Researcher: The target is an AsnC/Lrp ligand binding domain-containing transcription regulator from Chloroflexota: MKAYVLVVANPGATKAVYAALSEVKGVTACHEVMGPYDIVAEIDVEDLADVPPILSDHIRTIPGVESTTSLVTFPE

The starting antibody Fv is: VH: EVQLVESGGGLVQPGGSLRLSCAASGFDVYEHAVHWVRQAPGKGLEWVAGILKLAGMTYYADSVKGRFTISADTSKNTAYLQMNSLRAEDTAVYYCARRERHGGNALSYWGQGTLVTVSS VL: DIQMTQSPSSLSASVGDRVTITCRASQDIFSFLAWYQQKPGKAPKLLISWKPPHLSGVPSRFSGSGSGTDFTLTISSLQPEDFATYYCQQDYSLRLTFGQGTKVEIK

Predicted starting complex, target first:
Amino acid sequence: MKAYVLVVANPGATKAVYAALSEVKGVTACHEVMGPYDIVAEIDVEDLADVPPILSDHIRTIPGVESTTSLVTFPE
Amino acid sequence: EVQLVESGGGLVQPGGSLRLSCAASGFDVYEHAVHWVRQAPGKGLEWVAGILKLAGMTYYADSVKGRFTISADTSKNTAYLQMNSLRAEDTAVYYCARRERHGGNALSYWGQGTLVTVSS
Amino acid sequence: DIQMTQSPSSLSASVGDRVTITCRASQDIFSFLAWYQQKPGKAPKLLISWKPPHLSGVPSRFSGSGSGTDFTLTISSLQPEDFATYYCQQDYSLRLTFGQGTKVEIK
Repeated sequence: MKAYVLVVANPGATKAVYAALSEVKGVTACHEVMGPYDIVAEIDVEDLADVPPILSDHIRTIPGVESTTSLVTFPE
Repeated sequence: EVQLVESGGGLVQPGGSLRLSCAASGFDVYEHAVHWVRQAPGKGLEWVAGILKLAGMTYYADSVKGRFTISADTSKNTAYLQMNSLRAEDTAVYYCARRERHGGNALSYWGQGTLVTVSS
Repeated sequence: DIQMTQSPSSLSASVGDRVTITCRASQDIFSFLAWYQQKPGKAPKLLISWKPPHLSGVPSRFSGSGSGTDFTLTISSLQPEDFATYYCQQDYSLRLTFGQGTKVEIK
């Protein structure tokens, strides 16, 4: 099961947020991007119920995260 | 290619201090979290501390908070554990460890360990 | 901190036996549990992460199950090289904690 988290970082915080996201459980890829978001993180979990605690406890709590937007994929 | 090598263990008296080093190769301690895990003789594993230098994040177990300080020197690619006010119960083999990014998400890389003995 | 309680603390078994080890968390840790194997004089080895697929070099006879507070490691057919101590570890909190360990001994 995959989810994509679109992250807006505070000014000057993108590299720090990228490093922290790369240590988050379930994060299988991180990409610094151009556009209205700064980072796209790919989360791969066995159970979609694991996604909300990752977001609330491990992503949104990273210093320098301003906002997150999540896109959850349907089962294949 | 990822390696972690601990050093600095030894015999120290109660109340004393000791600094452990975790020399890293194959990755940058600035950008990857490094953890210390200890094991008292004949006992189980106990996580001690973690650092992610780039993000300014440090974490400590309650048993060592206020006595131990984790740090990293990016120029030497080395993490440190400064242990103050040592007690007999701090006697253990100290391992440094790190997660595998983009795969395991748990502690997949471990050093060989360094022994700390706190004894009168 | 999240307390992790393993059961049993030790067990004796024969080659070919099915072995189960349980681990209970003091609070909901969702699926975020790992299992480690440790042999005397060696550093721990990550055996099961909470996220499949199975780790490289880990035999398929090892499997993990459970969620919430109750988790199980199963060895479907015990082999001579599996006599070791096994630890669970919650990976939900940034302040990691381990179970006290289960020693698996030859009968």

Where does it sit?

Modeller: It spans target helix residues K15 to E23, the loop and strand from K25 to C30, and the region from D44 to H58. Numbering runs sequentially along each chain. Every structure and binding change here is a computational prediction rather than an observation.

Researcher: Heavy-chain R101 touches target S22 and forms a salt bridge with E23, while light-chain F32 lies against target K25, D50 and I54. Would R101N with F32H tighten or loosen the grip?

Modeller: Loosen it greatly, the prediction says. No reliable binding arrangement emerges. Losing either the charge pair or the nonpolar ring could be responsible.

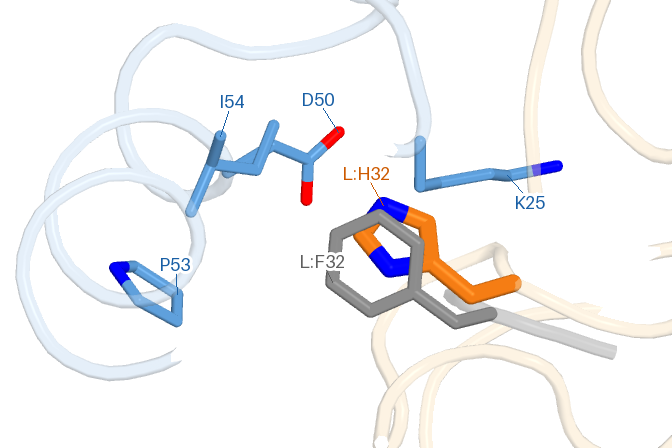
Light-chain F32H near target K25, D50, P53 and I54, with the old side chain gray, the new one orange and target residues blue. Only one of the repeated predictions is pictured each time, with dashes for its possible hydrogen bonds; only those that persist from model to model count as bonds in the text.

Researcher: Heavy-chain L52 rests on target A19 and A20. Describe the binding consequence of L52V in brief.

Modeller: A steep predicted decline, with no dependable placement on the target. Valine may be too short to reach those small alanines.

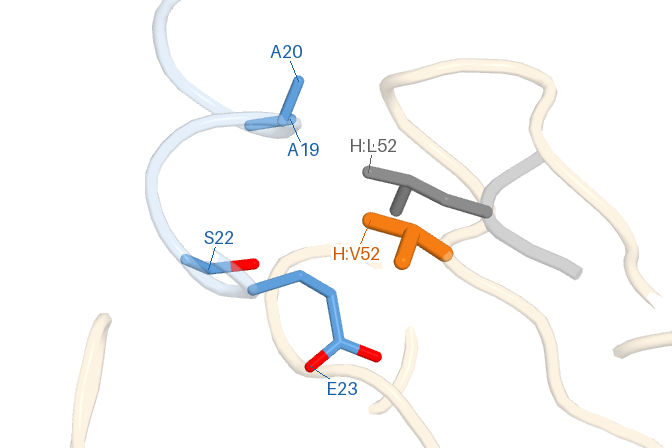
Heavy-chain L52V near target A19, A20, S22 and E23.

Researcher: Light-chain L94 contacts target H58. Which way does binding move with L94Y?

Modeller: No real shift is predicted, so leucine stays. Tyrosine also contacts H58, and light-chain Y92 gains packing against target D57, apparently to little effect.

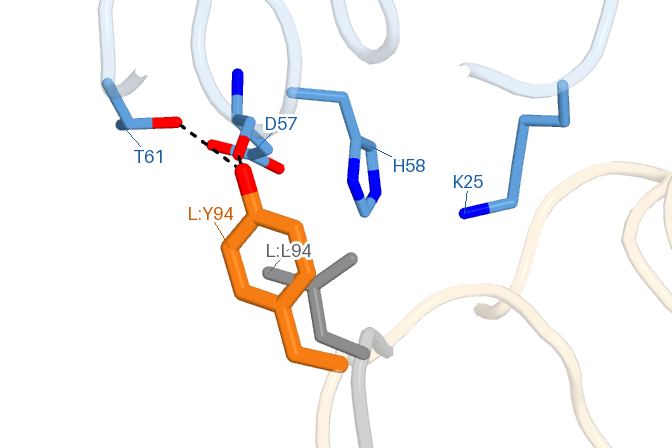
Light-chain L94Y near target K25, D57, H58 and T61.

Researcher: Back at the leucine covering target A19 and A20, does binding get worse or better with heavy-chain L52R?

Modeller: Far worse, as modelled, and the complex is uncertain. A long, charged side chain probably suits this nonpolar patch poorly. Taken with valine, this suggests that both size and chemistry matter.

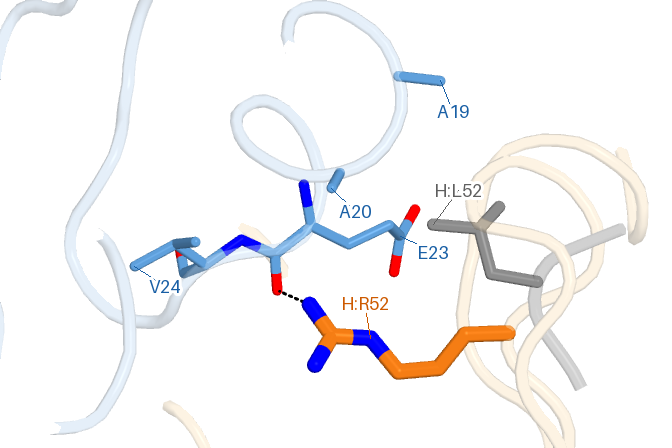
Heavy-chain L52R near target A19, A20, E23 and V24.

Researcher: Heavy-chain N105 touches target K25, and light-chain S31 hydrogen-bonds to target D50. Would N105D with S31A tighten or loosen the hold?

Modeller: Neither, by prediction, and they are not kept. The aspartate makes no lasting contact, and the alanine only grazes D50. Heavy-chain R101 loses its salt bridge, and heavy-chain H102 its packing against target T28 and A29. The contacts don't explain why this costs so little.

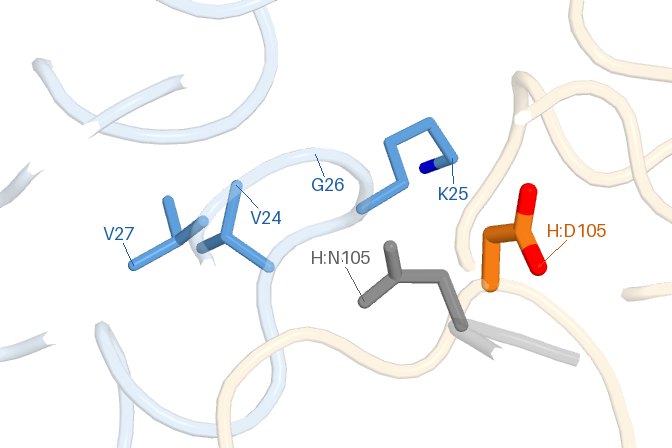
Heavy-chain N105D near target V24, K25, G26 and V27.

Researcher: Heavy-chain M57 grazes target A20 and P63, while light-chain W50 covers target K25, G26 and V45. Sum up the effect of M57P with W50Y.

Modeller: A large decline in predicted binding, leaving no trustworthy arrangement. Proline may distort its loop, or tyrosine may cover too little of the surface beneath the tryptophan.

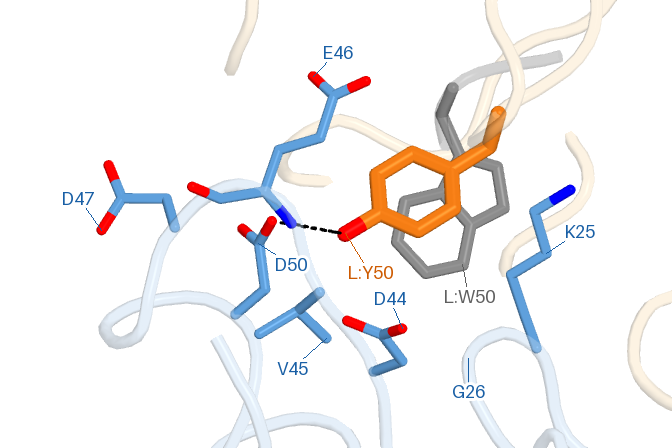
Light-chain W50Y near target K25, G26, D44 and V45.

Researcher: Light-chain S31 bonds to target D50, and light-chain S93 brushes target H58. In which direction do S31G and S93R together take binding?

Modeller: Downward, in the prediction. The arginine forms a salt bridge with target D57, and light-chain Y92 reaches target P53, but glycine gives up the D50 bond. Packing also disappears between light-chain F32 and target D50, heavy-chain H102 and target A29, and heavy-chain N105 and target K25. Those losses plausibly outweigh the new charge pair.

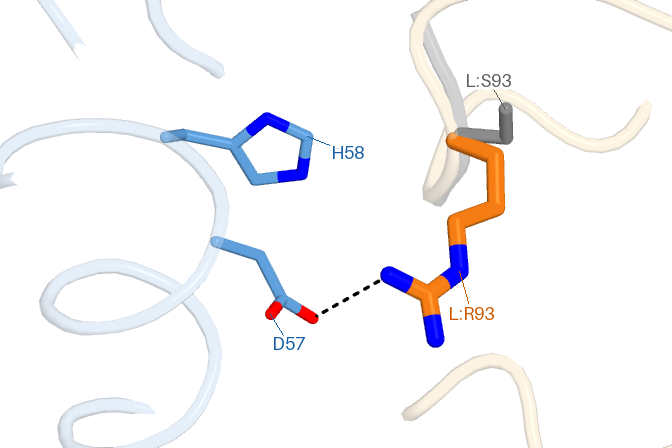
Light-chain S93R near target D57 and H58.

Researcher: Light-chain Y92 hydrogen-bonds to target D57 and, through its backbone, to H58. Is binding worse or better with Y92V?

Modeller: Much worse, as computed, with no clear placement. Valine has neither the hydroxyl nor the ring's reach, so it probably cannot engage D57.

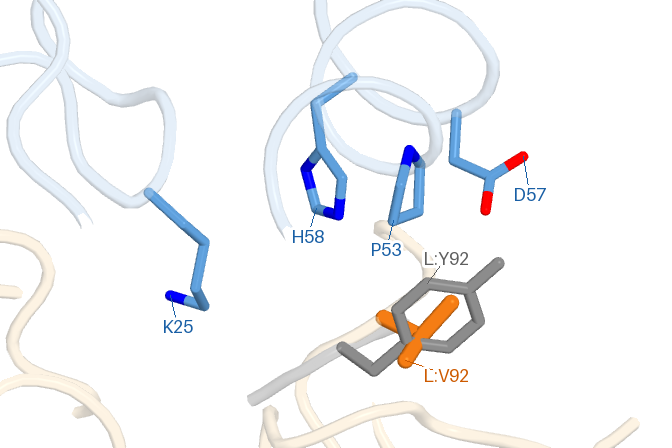
Light-chain Y92V near target K25, P53, D57 and H58.

Researcher: Would light-chain F32Q alone, replacing the ring against target K25, D50 and I54, tighten or loosen the grip?

Modeller: It is predicted to loosen it sharply, so the starting design remains the best so far. No convincing complex forms. Flexible, polar glutamine is probably a poor substitute for a flat ring against isoleucine and the lysine's carbon chain.

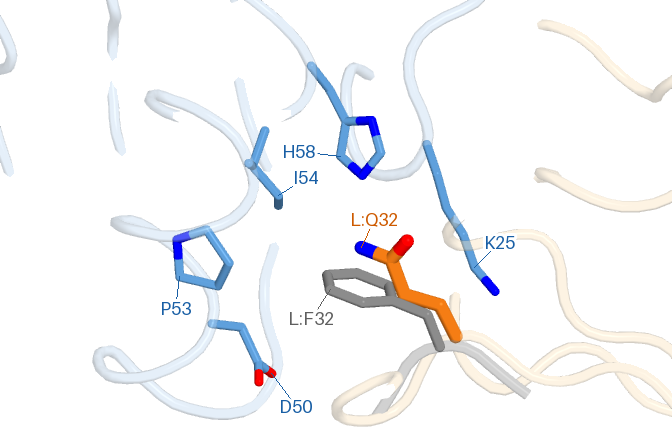
Light-chain F32Q near target K25, D50 and I54.

Researcher: Heavy-chain H102 touches target T28 and A29 and bonds to the T28 backbone. Light-chain F30 rests on target P53. What follows from H102F with F30Y?

Modeller: Improvement, in predicted binding, making this the best design so far. The new phenylalanine nestles against target Y18, S22 and V27 through C30, with a backbone-to-backbone hydrogen bond to S22. The tyrosine keeps the P53 contact, while heavy-chain R101 trades its salt bridge for a hydrogen bond to target S22. Broader packing may explain the gain, though neither mutation is tested alone.

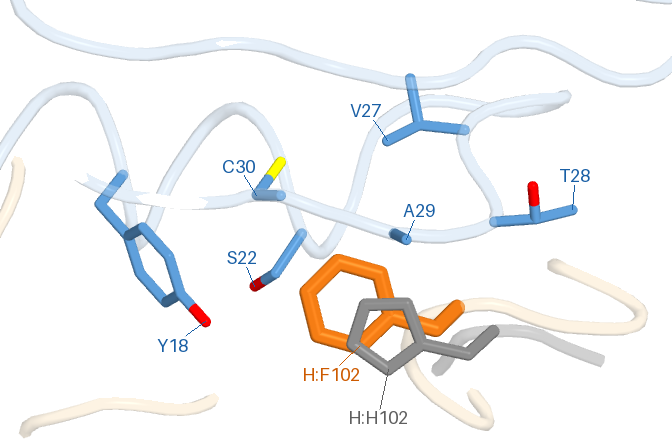
Heavy-chain H102F near target Y18, S22 and V27 through C30.

Researcher: On that design, light-chain L94 still touches target H58. Which way does L94W move binding?

Modeller: Neither way appreciably, as modelled, so it is dropped. Tryptophan adds contact with target V24 and a hydrogen bond to H58, yet, as with tyrosine, a bigger side chain brings no evident benefit.

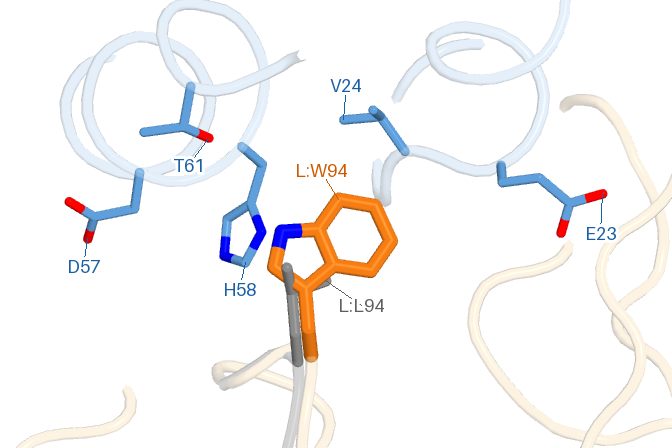
Light-chain L94W near target V24, D57 and H58.

Researcher: Heavy-chain F102 occupies the patch around target S22 and A29, and light-chain S31 bonds to target D50. Does binding get worse or better with F102W and S31N?

Modeller: Worse, the prediction says, although both new residues keep the old contacts. Light-chain Y92 gains a backbone bond to target K25, but light-chain W50 and D91 lose packing against target V45 and K25, respectively. The added bulk may nudge the interface out of fit.

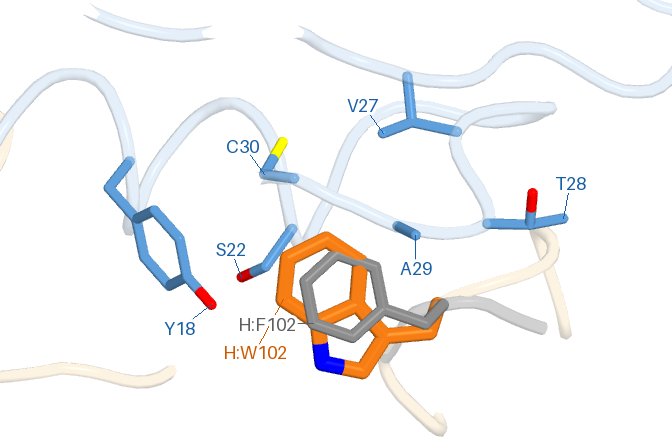
Heavy-chain F102W near target Y18, S22 and V27 through C30.

Researcher: Heavy-chain K53 has no consistent target contact, and heavy-chain G103 skims target V27. Would K53P with G103S tighten or loosen the hold?

Modeller: Neither is expected, and the pair is left behind. Proline stays clear of the target and serine still only skims V27, which may explain the tolerance, although heavy-chain L54 loses a contact with target A16.

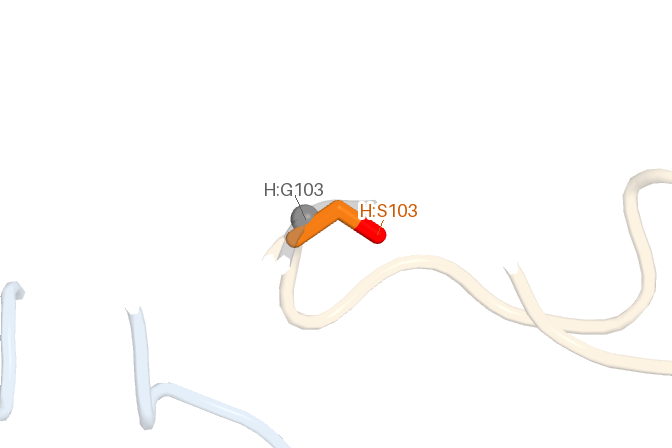
Heavy-chain G103S, with no target residue close enough to draw.

Researcher: Heavy-chain E31 lightly touches target A19 and E23. What is the verdict on E31T?

Modeller: Improvement, in computed binding, and it joins the best design so far. Threonine touches the same residues just as lightly, so contacts don't explain the gain. Removing a negative charge near target E23 may ease repulsion.

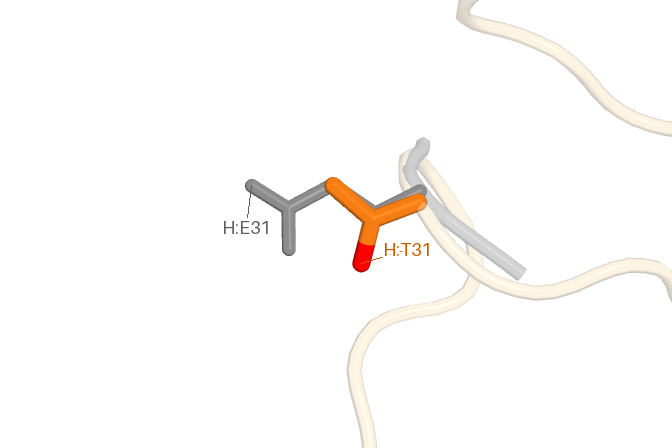
Heavy-chain E31T, with no target residue close enough to draw.

Researcher: Heavy-chain R101 now lies against target S22 and E23, hydrogen-bonding to S22. The backbone of light-chain D91 bonds to target K25. Where does binding go with R101V and D91N?

Modeller: Far downward, by prediction. Valine retains only packing against S22, asparagine touches K25 without the bond, and light-chain K51 loses contact with target D44. Each mutation removes a charge opposite to a nearby target residue, E23 or K25, so either could contribute.

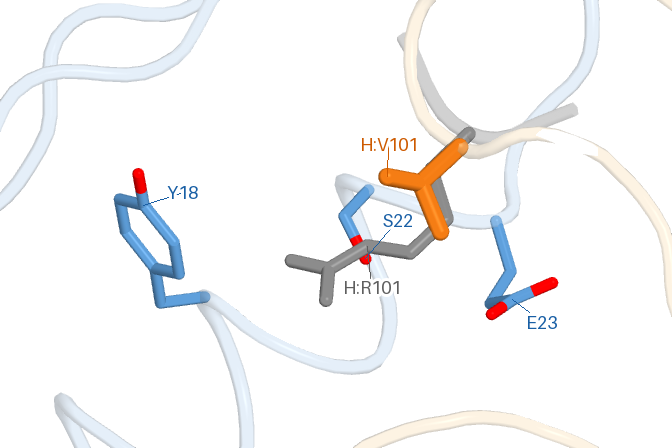
Heavy-chain R101V near target Y18, S22 and E23.

Researcher: Heavy-chain F102 contacts target Y18, S22 and T28 through C30, and light-chain F32 still meets target K25, D50 and I54. Is F102M with F32R worse or better?

Modeller: Predicted binding is far worse, and the antibody finds no reliable position. Both rings are gone, and arginine may repel K25. Given the glutamine result, losing F32 could be enough.

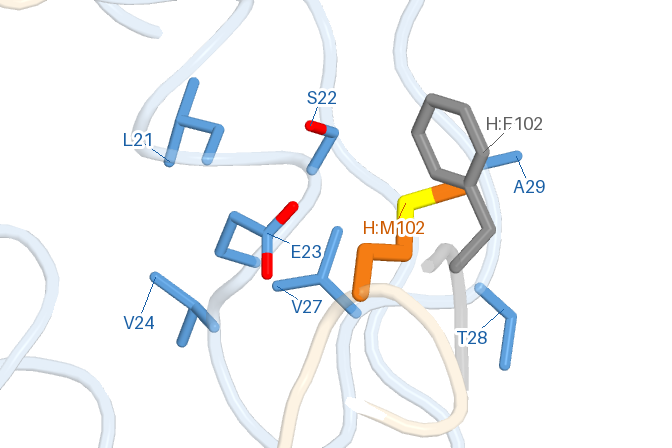
Heavy-chain F102M, overlaid on the earlier design's pose, near target S22, V27, T28 and A29.

Researcher: Neither heavy-chain S108 nor light-chain H54 keeps contact with the target. Would S108Y with H54R tighten or loosen the grip?

Modeller: Tighten it, as modelled, and both are kept. Neither new residue makes lasting contact either. Heavy-chain R101 switches its hydrogen bond from target S22 to the A19 backbone, while heavy-chain F102 and G103 lose backbone bonds to target S22 and V27, respectively. These shifts don't clearly explain the gain; altered loop support or longer-range attraction to acidic target residues might.

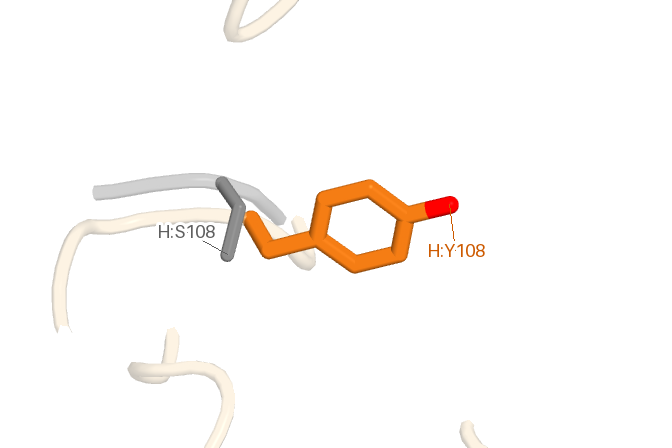
Heavy-chain S108Y, with no target residue close enough to draw.

Researcher: Which design is best overall?

Modeller: The one carrying heavy-chain E31T, H102F and S108Y with light-chain F30Y and H54R. It is predicted to bind far better than the start, through a confidently modelled interface: VH: EVQLVESGGGLVQPGGSLRLSCAASGFDVYTHAVHWVRQAPGKGLEWVAGILKLAGMTYYADSVKGRFTISADTSKNTAYLQMNSLRAEDTAVYYCARRERFGGNALYYWGQGTLVTVSS VL: DIQMTQSPSSLSASVGDRVTITCRASQDIYSFLAWYQQKPGKAPKLLISWKPPRLSGVPSRFSGSGSGTDFTLTISSLQPEDFATYYCQQDYSLRLTFGQGTKVEIK

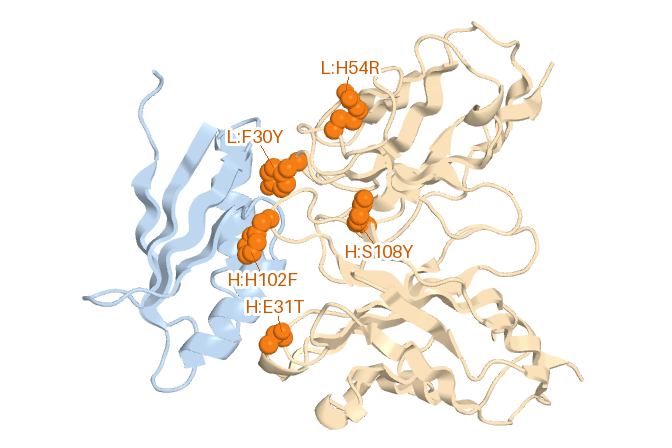
The final complex, with the target pale blue, the binder pale orange and side chains that differ from the start as orange spheres.

Researcher: What does this target want from a binder?

Modeller: The predictions favor aromatic packing flanked by polar contacts. On the light chain, that means F32 against target K25, D50 and I54, and Y92 bonding to target D57. On the heavy chain, it means nonpolar L52 over target A19 and A20. Single mutations support all three.

Paired mutations point less firmly to heavy-chain F102 against target S22 and V27 through C30, and to heavy-chain R101, whose salt bridge with target E23 is present in the final design. The same goes for light-chain W50 and D91 beside target K25.

The predictions also prefer neutral threonine to glutamate at heavy-chain 31, and show no gain from large aromatics at light-chain 94. They argue against shortening or charging heavy-chain L52, making light-chain F32 polar, or shrinking light-chain Y92.